# Shaping a minibinder against a helix-turn-helix regulator

The target is a helix-turn-helix transcriptional regulator from Actinomycetes, possibly a single domain of it, and the starting design is a 64-residue minibinder. All structures and binding outcomes here come from computation, not measurement.

Target sequence: MAISLAGRLAERGDVPLGTGCPMDRTLRAIGNRTALLLVREVFYGTSRFDALAKRVGVSEAVAAQRLRELVEVGVLTKEPYRDPGQRTRQAYVLTDAGRDLLPVVVALVQWGAAHTEGTAPRRTHVGCGEPVEVELRCAAGHVVGEADLELGTA

Starting design: QDLFEEMSRLFREASEAGLDDDDFNRLQESLGLEHFGPDDDADAESRRIFNAALLALIRRRRRQ

Structure prediction before any mutation:
């Protein structure tokens, strides 16, 4: 069973969607492995540049470039910090747009935990202790599966 | 900050030539460059060395 398509999506033929596709635009903004791992670490509470590079396990040149890109696209913003006796450095924090990536990060972890080998961290609701899962819901609160989803244009 | 903009351009050109972050990690390591900050001029010499080596790597990849 596949997602239902309507409107221009149903009629497009072989023409690529290009930048008319929000998924393509998202991948252009954050579709780099290191960039997503950096975003994950910022959600985990890491903010300082040197800690981000170390915890993701990349060189400072790569971390600097991917963090610059994340700032340029509006996922992160920079905040300077300086430890006593040290030069000024940069810390990185989520913007409002960046915080909207939480379901994306959790969905990536959920898929990896289910379909790849290895251990996975627990994801639980602080209030009730039950596991947290990403799922689709419509505005009326129904759980939406692949057979229940239609994509189209306005 | 010409050096940061140059590095960003070179990363994009390198990606178009098929290089990835693992290649960039190995490049920095092979040059013995341990630290440079993302926005600080204090590491300008290290960044110049990295940018020159990255440009050479891009050119070698495109000849293959």
């Amino acid at each position: 069973m596949a997602i239902s398509l309507a409107g221009r999506l149903a009629e497009r033929g072989d023409v690529p969607l290009g930048t008319g596709c929000p998924m393509d635009r998202t991948l252009r903004a954050i579709g780099n492995r290191t960039a997503l791992l950096l975003v994950r670490e910022v959600f985990y509470g890491t903010s300082r540049f040197d800690a981000l590079a170390k915890r993701v396990g990349v060189s400072e040149a790569v971390a600097a470039q991917r963090l610059r890109e994340l700032v340029e696209v509006g996922v992160l913003t920079k905040e300077p910090y300086r430890d006593p006796g040290q030069r000024t450095r940069q810390a990185y924090v989520l913007t409002d747009a960046g915080r909207d990536l939480l379901p994306v990060v959790v969905a990536l972890v959920q898929w990896g935990a289910a379909h790849t080998e290895g251990t996975a961290p627990r994801r639980t609701h602080v209030g009730c202790g039950e596991p947290v899962e990403v799922e689709l819901r419509c505005a009326a609160g129904h759980v939406v599966g692949e057979a229940d989803l239609e994509l189209g244009t306005a | 900050q010409d050096l940061f903009e140059e590095m960003s351009r070179l990363f994009r050109e390198a990606s178009e030539a098929g290089l990835d972050d693992d290649d960039f990690n190995r490049l920095q390591e092979s040059l013995g460059l341990e630290h440079f900050g993302p926005d600080d001029d204090a590491d300008a010499e290290s960044r110049r060395i990295f940018n020159a080596a990255l440009l050479a790597l891009i050119r070698r990849r495109r000849r293959q």

The binder's three helices gather around the target helix carrying Ala61, Val62 and Gln65. On binder helix 1, Ser8 hydrogen-bonds to target Gln65 and Arg68, and Phe11 rests against Val62 and Gln65. On helix 2, Asp21 pairs with target Arg66 and hydrogen-bonds to Asn32 and Thr34, while binder Asn25 and Gln28 hold target Ser59. Phe36 in the following loop and Phe50 on helix 3 cover target Ala61, and the loop's aspartates reach target Lys78 and Arg87.

Each step changes binder residues in the running best and is compared with it.

## 1. Glu5→Asp

Glu5→Asp is predicted to improve binding and is carried forward. The glutamate on helix 1 only grazes target Arg68, whereas the aspartate forms a salt bridge with it. The charge is the same, so the gain probably comes from geometry, with the shorter side chain placing its carboxylate better.

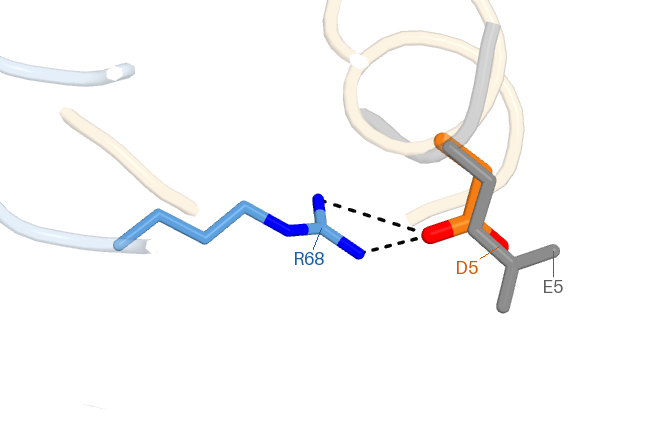
Glu5→Asp beside target Arg68, with the old side chain in gray, the new one in orange and the target in blue. Here and below, any dashes link polar atoms that lie close in one sampled model; a bond that most other predictions lack is treated as absent in the text.

## 2. Asp2→Ser + Phe24→Leu + Asp40→Glu

Together, Asp2→Ser + Phe24→Leu + Asp40→Glu are expected to enhance affinity, and all are kept. Phe24 lies against target Val62, while the smaller leucine just brushes Val62 and Ser59. Position 2 has no lasting contact either way. Binder Phe4 gains contact with target Gln65, but the loop loses its salt bridges from position 40 to target Arg87 and from Asp39 to target Lys78. These contacts do not readily explain the gain.

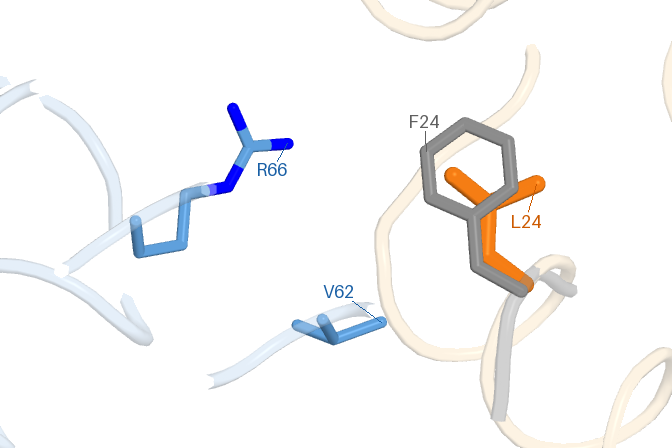
Phe24→Leu near target Val62 and Arg66.

## 3. Gln1→Glu + Ala42→Phe + Arg47→Leu

The combination Gln1→Glu + Ala42→Phe + Arg47→Leu is computed to be favorable and becomes the running best. None of the new side chains steadily touches the target, and Ala42's faint contact with target Arg87 disappears. Binder Asp41 now pairs with that arginine, while Phe4 leaves target Gln65. The benefit may be indirect, perhaps through the shape of the loop.

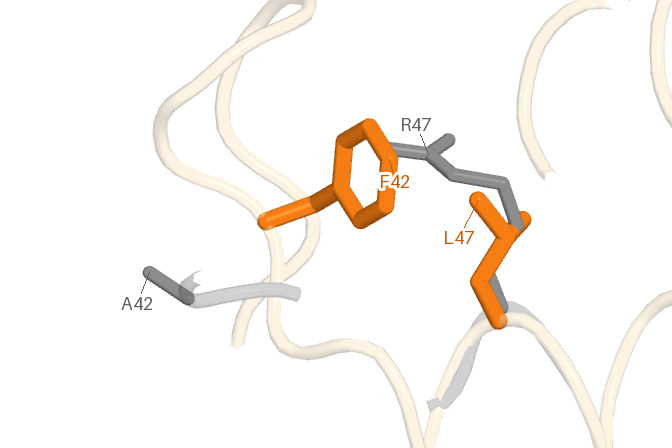
Ala42→Phe and Arg47→Leu, with the old binder laid onto the new pose and no target residue close enough to draw.

## 4. Phe4→Glu + Ser8→Asp + Pro38→Asp

Phe4→Glu + Ser8→Asp + Pro38→Asp is predicted to destabilize the complex and is dropped. Position 4 keeps its backbone hydrogen bond to target Arg68 but loses the ring that covers Ala64 and Arg68. Asp8 still bonds to target Gln65, but releases Arg68 and puts a negative charge near Glu69. Position 38 trades contact with target Phe49 for a salt bridge to Arg89. Repulsion and lost packing plausibly outweigh the new pairing.

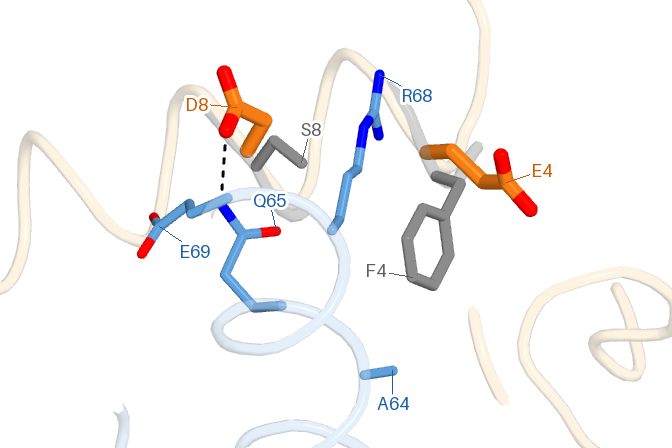
Ser8→Asp and Phe4→Glu with target Ala64, Gln65, Arg68 and Glu69.

## 5. Phe4→Ala + Met7→Arg + Phe42→Asp

With Phe4→Ala + Met7→Arg + Phe42→Asp, predicted binding is about the same, so the running best stands. Ala4 retains only the backbone bond to target Arg68. Arg7 adds a hydrogen bond to target Gln65 but approaches the like-charged Arg68, and Asp42 replaces binder Asp41 as the partner of target Arg87. Gains and losses may cancel.

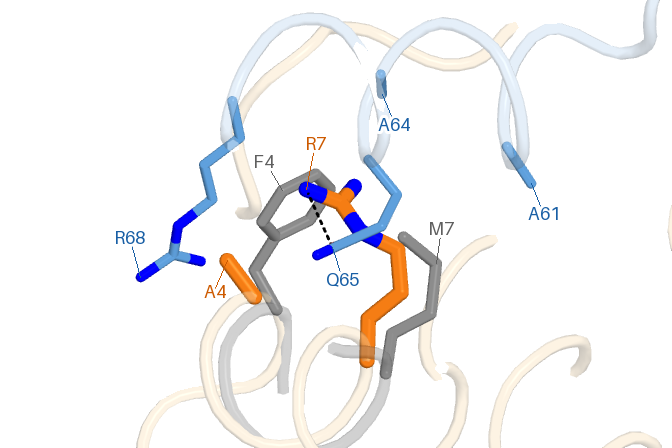
Met7→Arg and Phe4→Ala with target Ala61, Ala64, Gln65 and Arg68.

## 6. Ala56→Glu

Ala56→Glu is computed to be roughly neutral and is not adopted. This helix 3 position has no lasting target contact with either side chain, which probably explains why the added charge matters little.

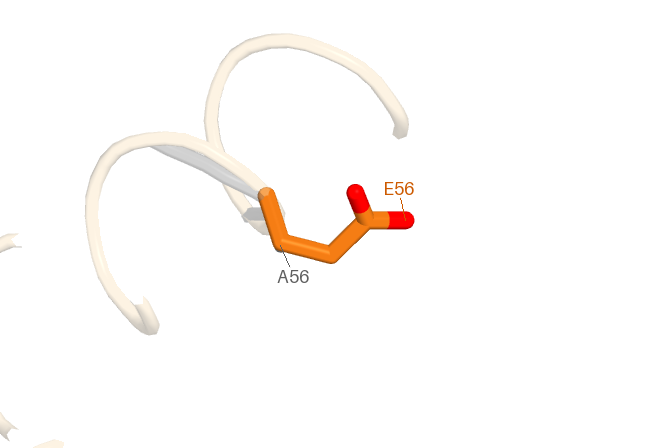
Ala56→Glu, with no target residue near enough to draw.

## 7. Asp5→Asn + Gln28→Glu + Asp39→Arg

Asp5→Asn + Gln28→Glu + Asp39→Arg is expected to reduce affinity sharply and is discarded. No reliable pose emerges, so only the old contacts offer clues. The changes remove the negative charges that pair with target Arg68 and Lys78. Glutamate also lacks the amide donor of Gln28, which hydrogen-bonds to target Ser59 and the Ala61 backbone. Any of these losses could contribute.

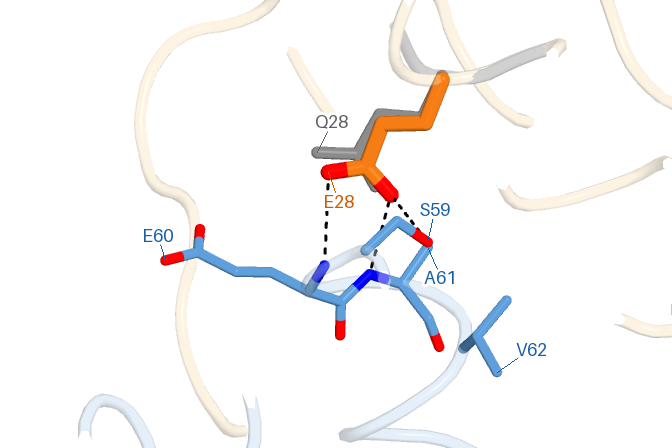
Gln28→Glu with target Ser59, Glu60, Ala61 and Val62.

## 8. Phe11→Glu + Leu24→Phe + Asp41→Ala

The changes Phe11→Glu + Leu24→Phe + Asp41→Ala are predicted to impair binding severely and are not kept. The variant cannot be placed with confidence. A carboxylate likely makes a poor substitute for the ring covering target Ala61, Val62 and Gln65. However, Ala41 also forfeits the salt bridge to target Arg87, and position 24 regains its original bulk.

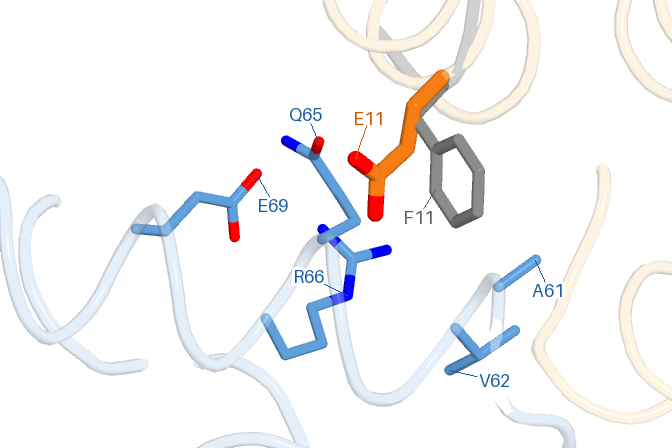
Phe11→Glu, laid onto the earlier pose, with target Ala61, Val62 and Gln65.

## 9. Leu24→Ala

Leu24→Ala leaves expected affinity essentially unchanged, and leucine stays. Both side chains only skim target Ser59 and Val62, though binder Gln28 gains a hydrogen bond to the target Glu60 backbone. Leucine's extra carbons apparently contribute little.

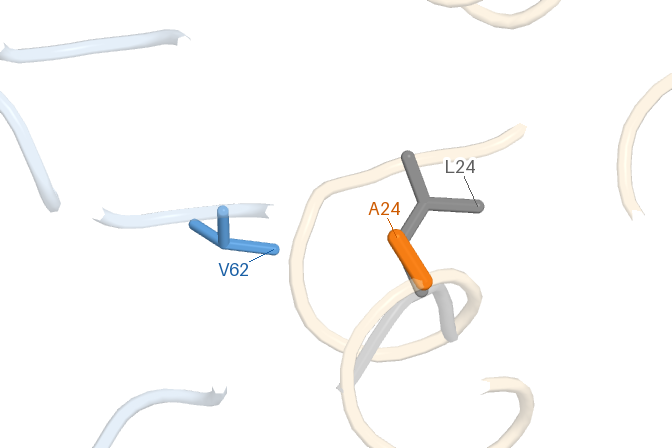
Leu24→Ala beside target Val62.

## 10. Phe11→Trp + Asp21→Ile + Pro38→Ala

Phe11→Trp + Asp21→Ile + Pro38→Ala is computed to be highly unfavorable and is set aside, with its pose uncertain. Isoleucine cannot reproduce Asp21's polar bonds to target Asn32, Thr34 and Arg66. Tryptophan may also crowd the surface around target Val62, and alanine may lose proline's fit against target Phe49.

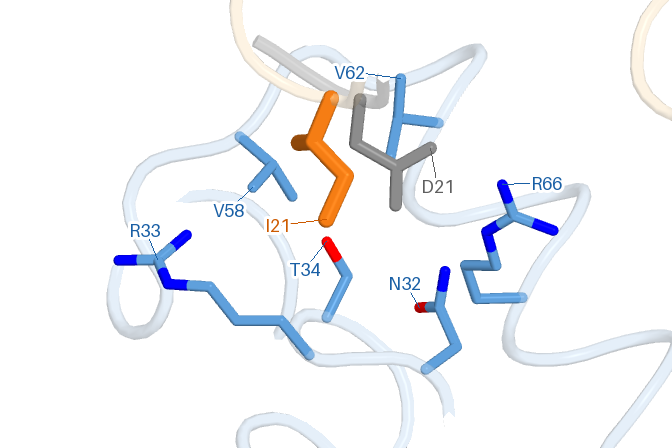
Asp21→Ile, laid onto the earlier pose, with target Asn32, Thr34, Val62 and Arg66.

## 11. Ser8→Trp + Asp21→Ser + Leu24→Val

Combining Ser8→Trp + Asp21→Ser + Leu24→Val is predicted to destabilize the complex greatly, so the running best holds. There is no trustworthy pose to inspect. Ser21 is polar but lacks the charge to pair with target Arg66, and Trp8 puts a large ring where a hydroxyl bonds to target Gln65 and Arg68. Val24 seems a less likely cause, since alanine is tolerated there.

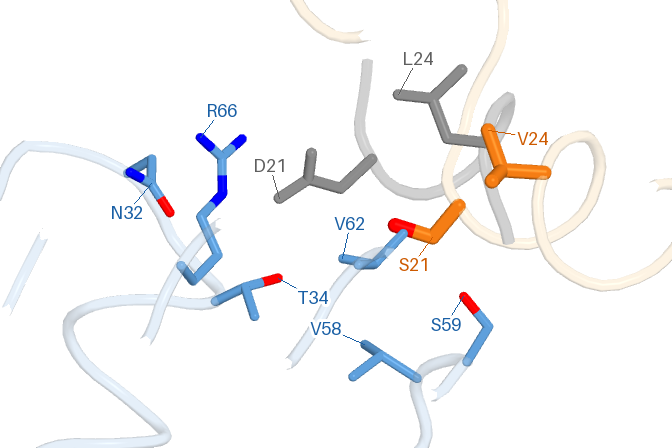
Asp21→Ser and Leu24→Val with target Asn32, Thr34, Ser59, Val62 and Arg66.

## 12. Phe4→Val + Phe11→His + Leu24→Ile

Phe4→Val + Phe11→His + Leu24→Ile is expected to reduce affinity greatly and is dropped. Val4 scarcely reaches target Arg68, and His11 keeps target Gln65 but leaves Ala61 and Val62. Ile24 settles against target Val62 and binder Glu40 pairs with target Lys78, without making up the loss. Because step 5 tolerates a small residue at position 4, suspicion falls on the more polar ring at 11, though no variant isolates it.

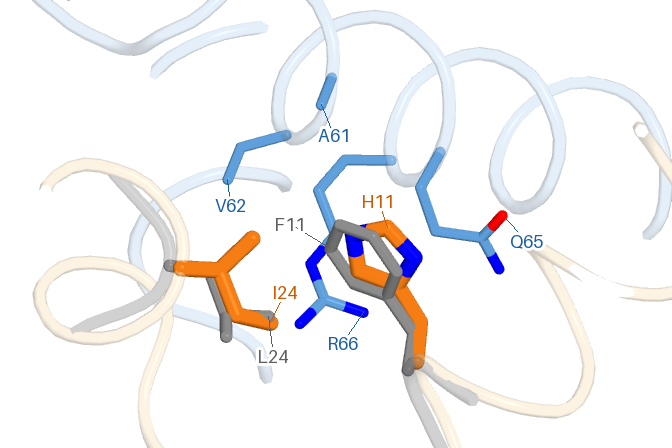
Phe11→His and Leu24→Ile with target Ala61, Val62, Gln65 and Arg66.

## 13. Ser8→Phe + Asp21→Arg + Leu24→Ile

The set Ser8→Phe + Asp21→Arg + Leu24→Ile is computed to be strongly unfavorable and is not retained. The binder adopts a different pose. Arg21 leaves the aspartate's site for target Lys54, Gly57 and Val58, possibly repelled by Arg66. Phe8 lies on target Val62, Gln65 and Arg66 without serine's hydrogen bonds, and Ile24 meets target Ser59. The new contacts seem a poor exchange for the polar network.

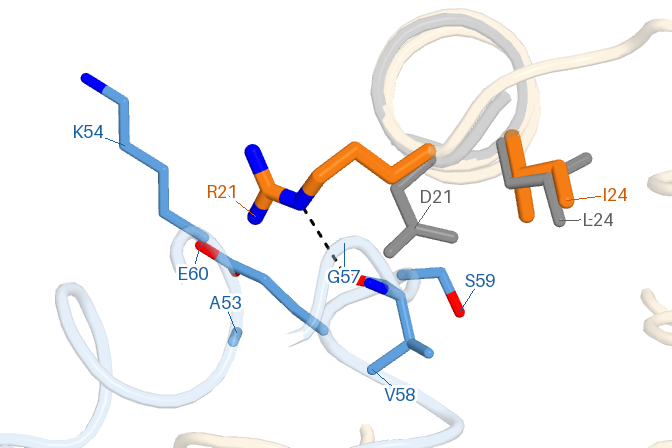
Asp21→Arg and Leu24→Ile, with the old binder laid onto the new pose, near target Lys54, Gly57, Val58 and Ser59.

## 14. Asp5→Arg

Asp5→Arg is predicted to impair binding, and aspartate stays. The salt bridge to target Arg68 gives way to a glancing contact between like charges, and binder Phe4 loses touch with target Ala64. With step 1, this suggests that position 5 needs both negative charge and suitable reach.

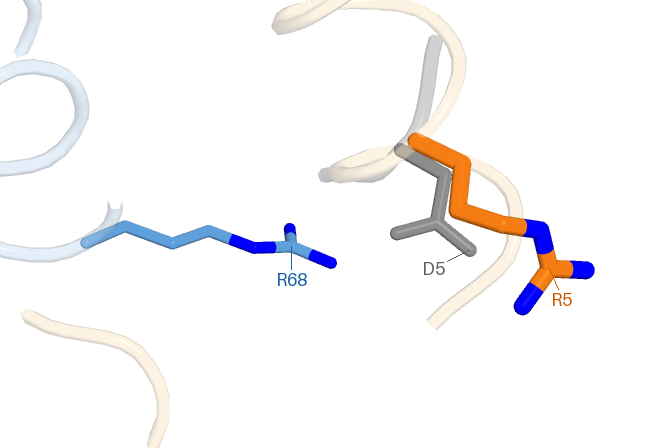
Asp5→Arg beside target Arg68.

## 15. Pro38→Trp

The loop change Pro38→Trp is expected to reduce affinity and is not kept. Proline touches only target Phe49, while tryptophan spreads over Phe49, Glu60, Ala61 and Ala64. The broader contact does not explain the loss. Proline's constrained backbone may help hold the loop in a useful shape.

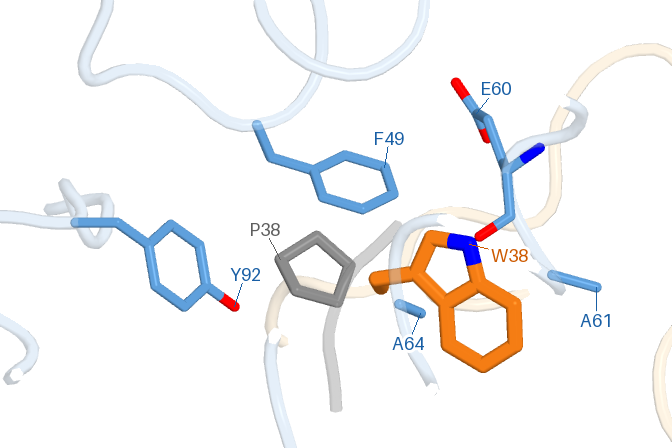
Pro38→Trp with target Phe49, Glu60, Ala61, Ala64 and Tyr92.

## 16. Phe36→Lys

Phe36→Lys is predicted to destabilize the complex, so phenylalanine remains. Phe36 rests on target Glu60 and Ala61 and hydrogen-bonds to Glu60 through its backbone. Lysine makes no lasting contact, and binder Asp41 loses its salt bridge to target Arg87. Despite the nearby acid, this site appears to favor a nonpolar ring over a flexible positive charge.

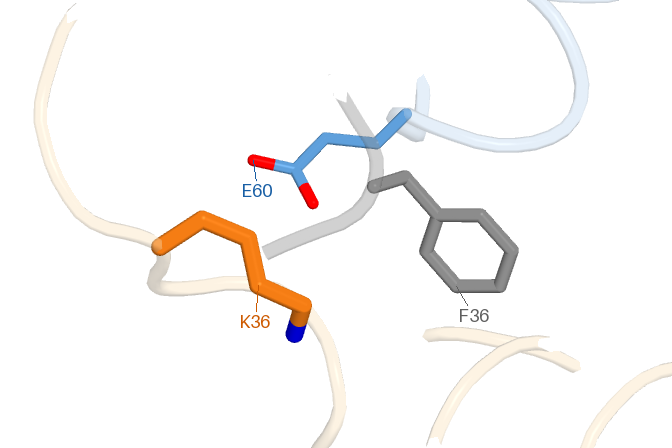
Phe36→Lys near target Glu60, with the old binder laid onto the new pose.

## 17. Phe36→His + Pro38→Phe + Leu55→Ala

Taken together, Phe36→His + Pro38→Phe + Leu55→Ala are computed to be unfavorable and are dropped. His36 only grazes target Glu60. Phe38 shifts onto target Glu60 and Ala61, leaving target Phe49 to binder Asp39. The result fits the preceding loop changes, although Ala55, away from the interface, could also affect the binder's fold.

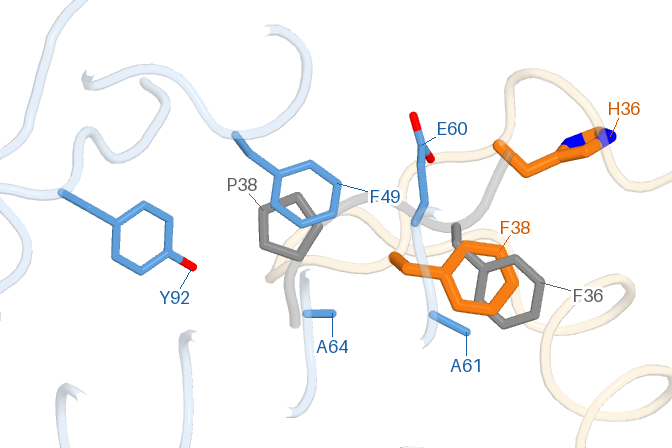
Pro38→Phe and Phe36→His with target Phe49, Glu60 and Ala61.

## 18. Asp21→Tyr + Leu24→Gln + Asp39→Arg

Asp21→Tyr + Leu24→Gln + Asp39→Arg is predicted to impair binding greatly and is discarded. The pose is unresolved, but the variant lacks the acids that pair with target Arg66 and Lys78, and Arg39 could repel that lysine. Gln24 also introduces a polar group at a position bordering target Val62.

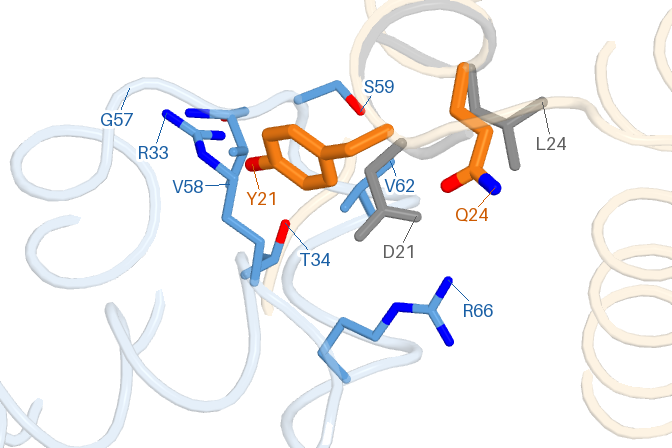
Asp21→Tyr and Leu24→Gln, laid onto the earlier pose, with target Thr34, Ser59, Val62 and Arg66.

## 19. Asp5→Glu + Asp21→Ser + Asn25→Ser

Asp5→Glu + Asp21→Ser + Asn25→Ser is expected to reduce affinity steeply and is not adopted. No dependable pose is found. Glu5 undoes step 1, and Ser21 removes the charge facing target Arg66. Ser25 may be too short to match asparagine's hydrogen bonds to the side chain and backbone of target Ser59.

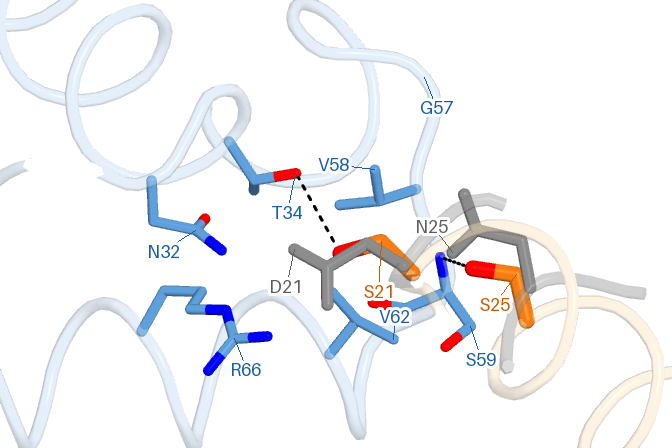
Asp21→Ser and Asn25→Ser with target Asn32, Thr34, Val58, Ser59 and Arg66.

## The resulting design

The overall best is the design from step 3, predicted to bind far better than the start. It carries Gln1→Glu + Asp2→Ser + Glu5→Asp + Phe24→Leu + Asp40→Glu + Ala42→Phe + Arg47→Leu. Its interface is modelled with confidence and again includes the salt bridge from binder Asp39 to target Lys78.

Final sequence: ESLFDEMSRLFREASEAGLDDDDLNRLQESLGLEHFGPDEDFDAESLRIFNAALLALIRRRRRQ

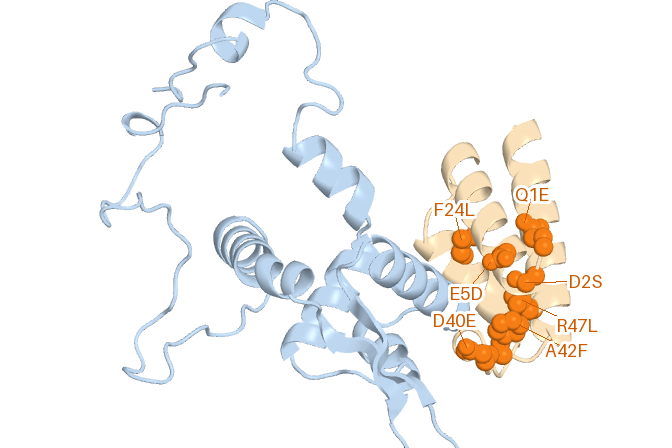
The final complex, with the target in pale blue, the binder in pale orange and side chains that differ from the start as orange spheres.

## What this target wants

The predictions favor nonpolar cover for the target surface around Ala61 and Val62, supplied by binder Met7, Phe11, Phe36 and Phe50. Variants with charged residues or histidine at 11 or 36 all fare worse, although only position 36 is tested alone. At 38, proline is preferred to a large aromatic.

Around this patch, they favor acids facing the target's basic residues: binder Asp5 with Arg68, Asp21 with Arg66, Asp39 with Lys78 and Asp41 with Arg87. The evidence is most direct for Asp5. Every variant lacking Asp21 is predicted to bind far worse, though each carries other changes too. Neutral polar side chains at binder Ser8, Asn25 and Gln28 complete the interface, with the serine hydrogen-bonding to target Gln65 and Arg68 and the amides to target Ser59.

Binder position 24 tolerates leucine or alanine, and position 56 accepts a negative charge. The predictions argue against reversing the interface charges, placing bulk or an acid at position 8, and assuming that a side chain helps simply because it touches more of the target.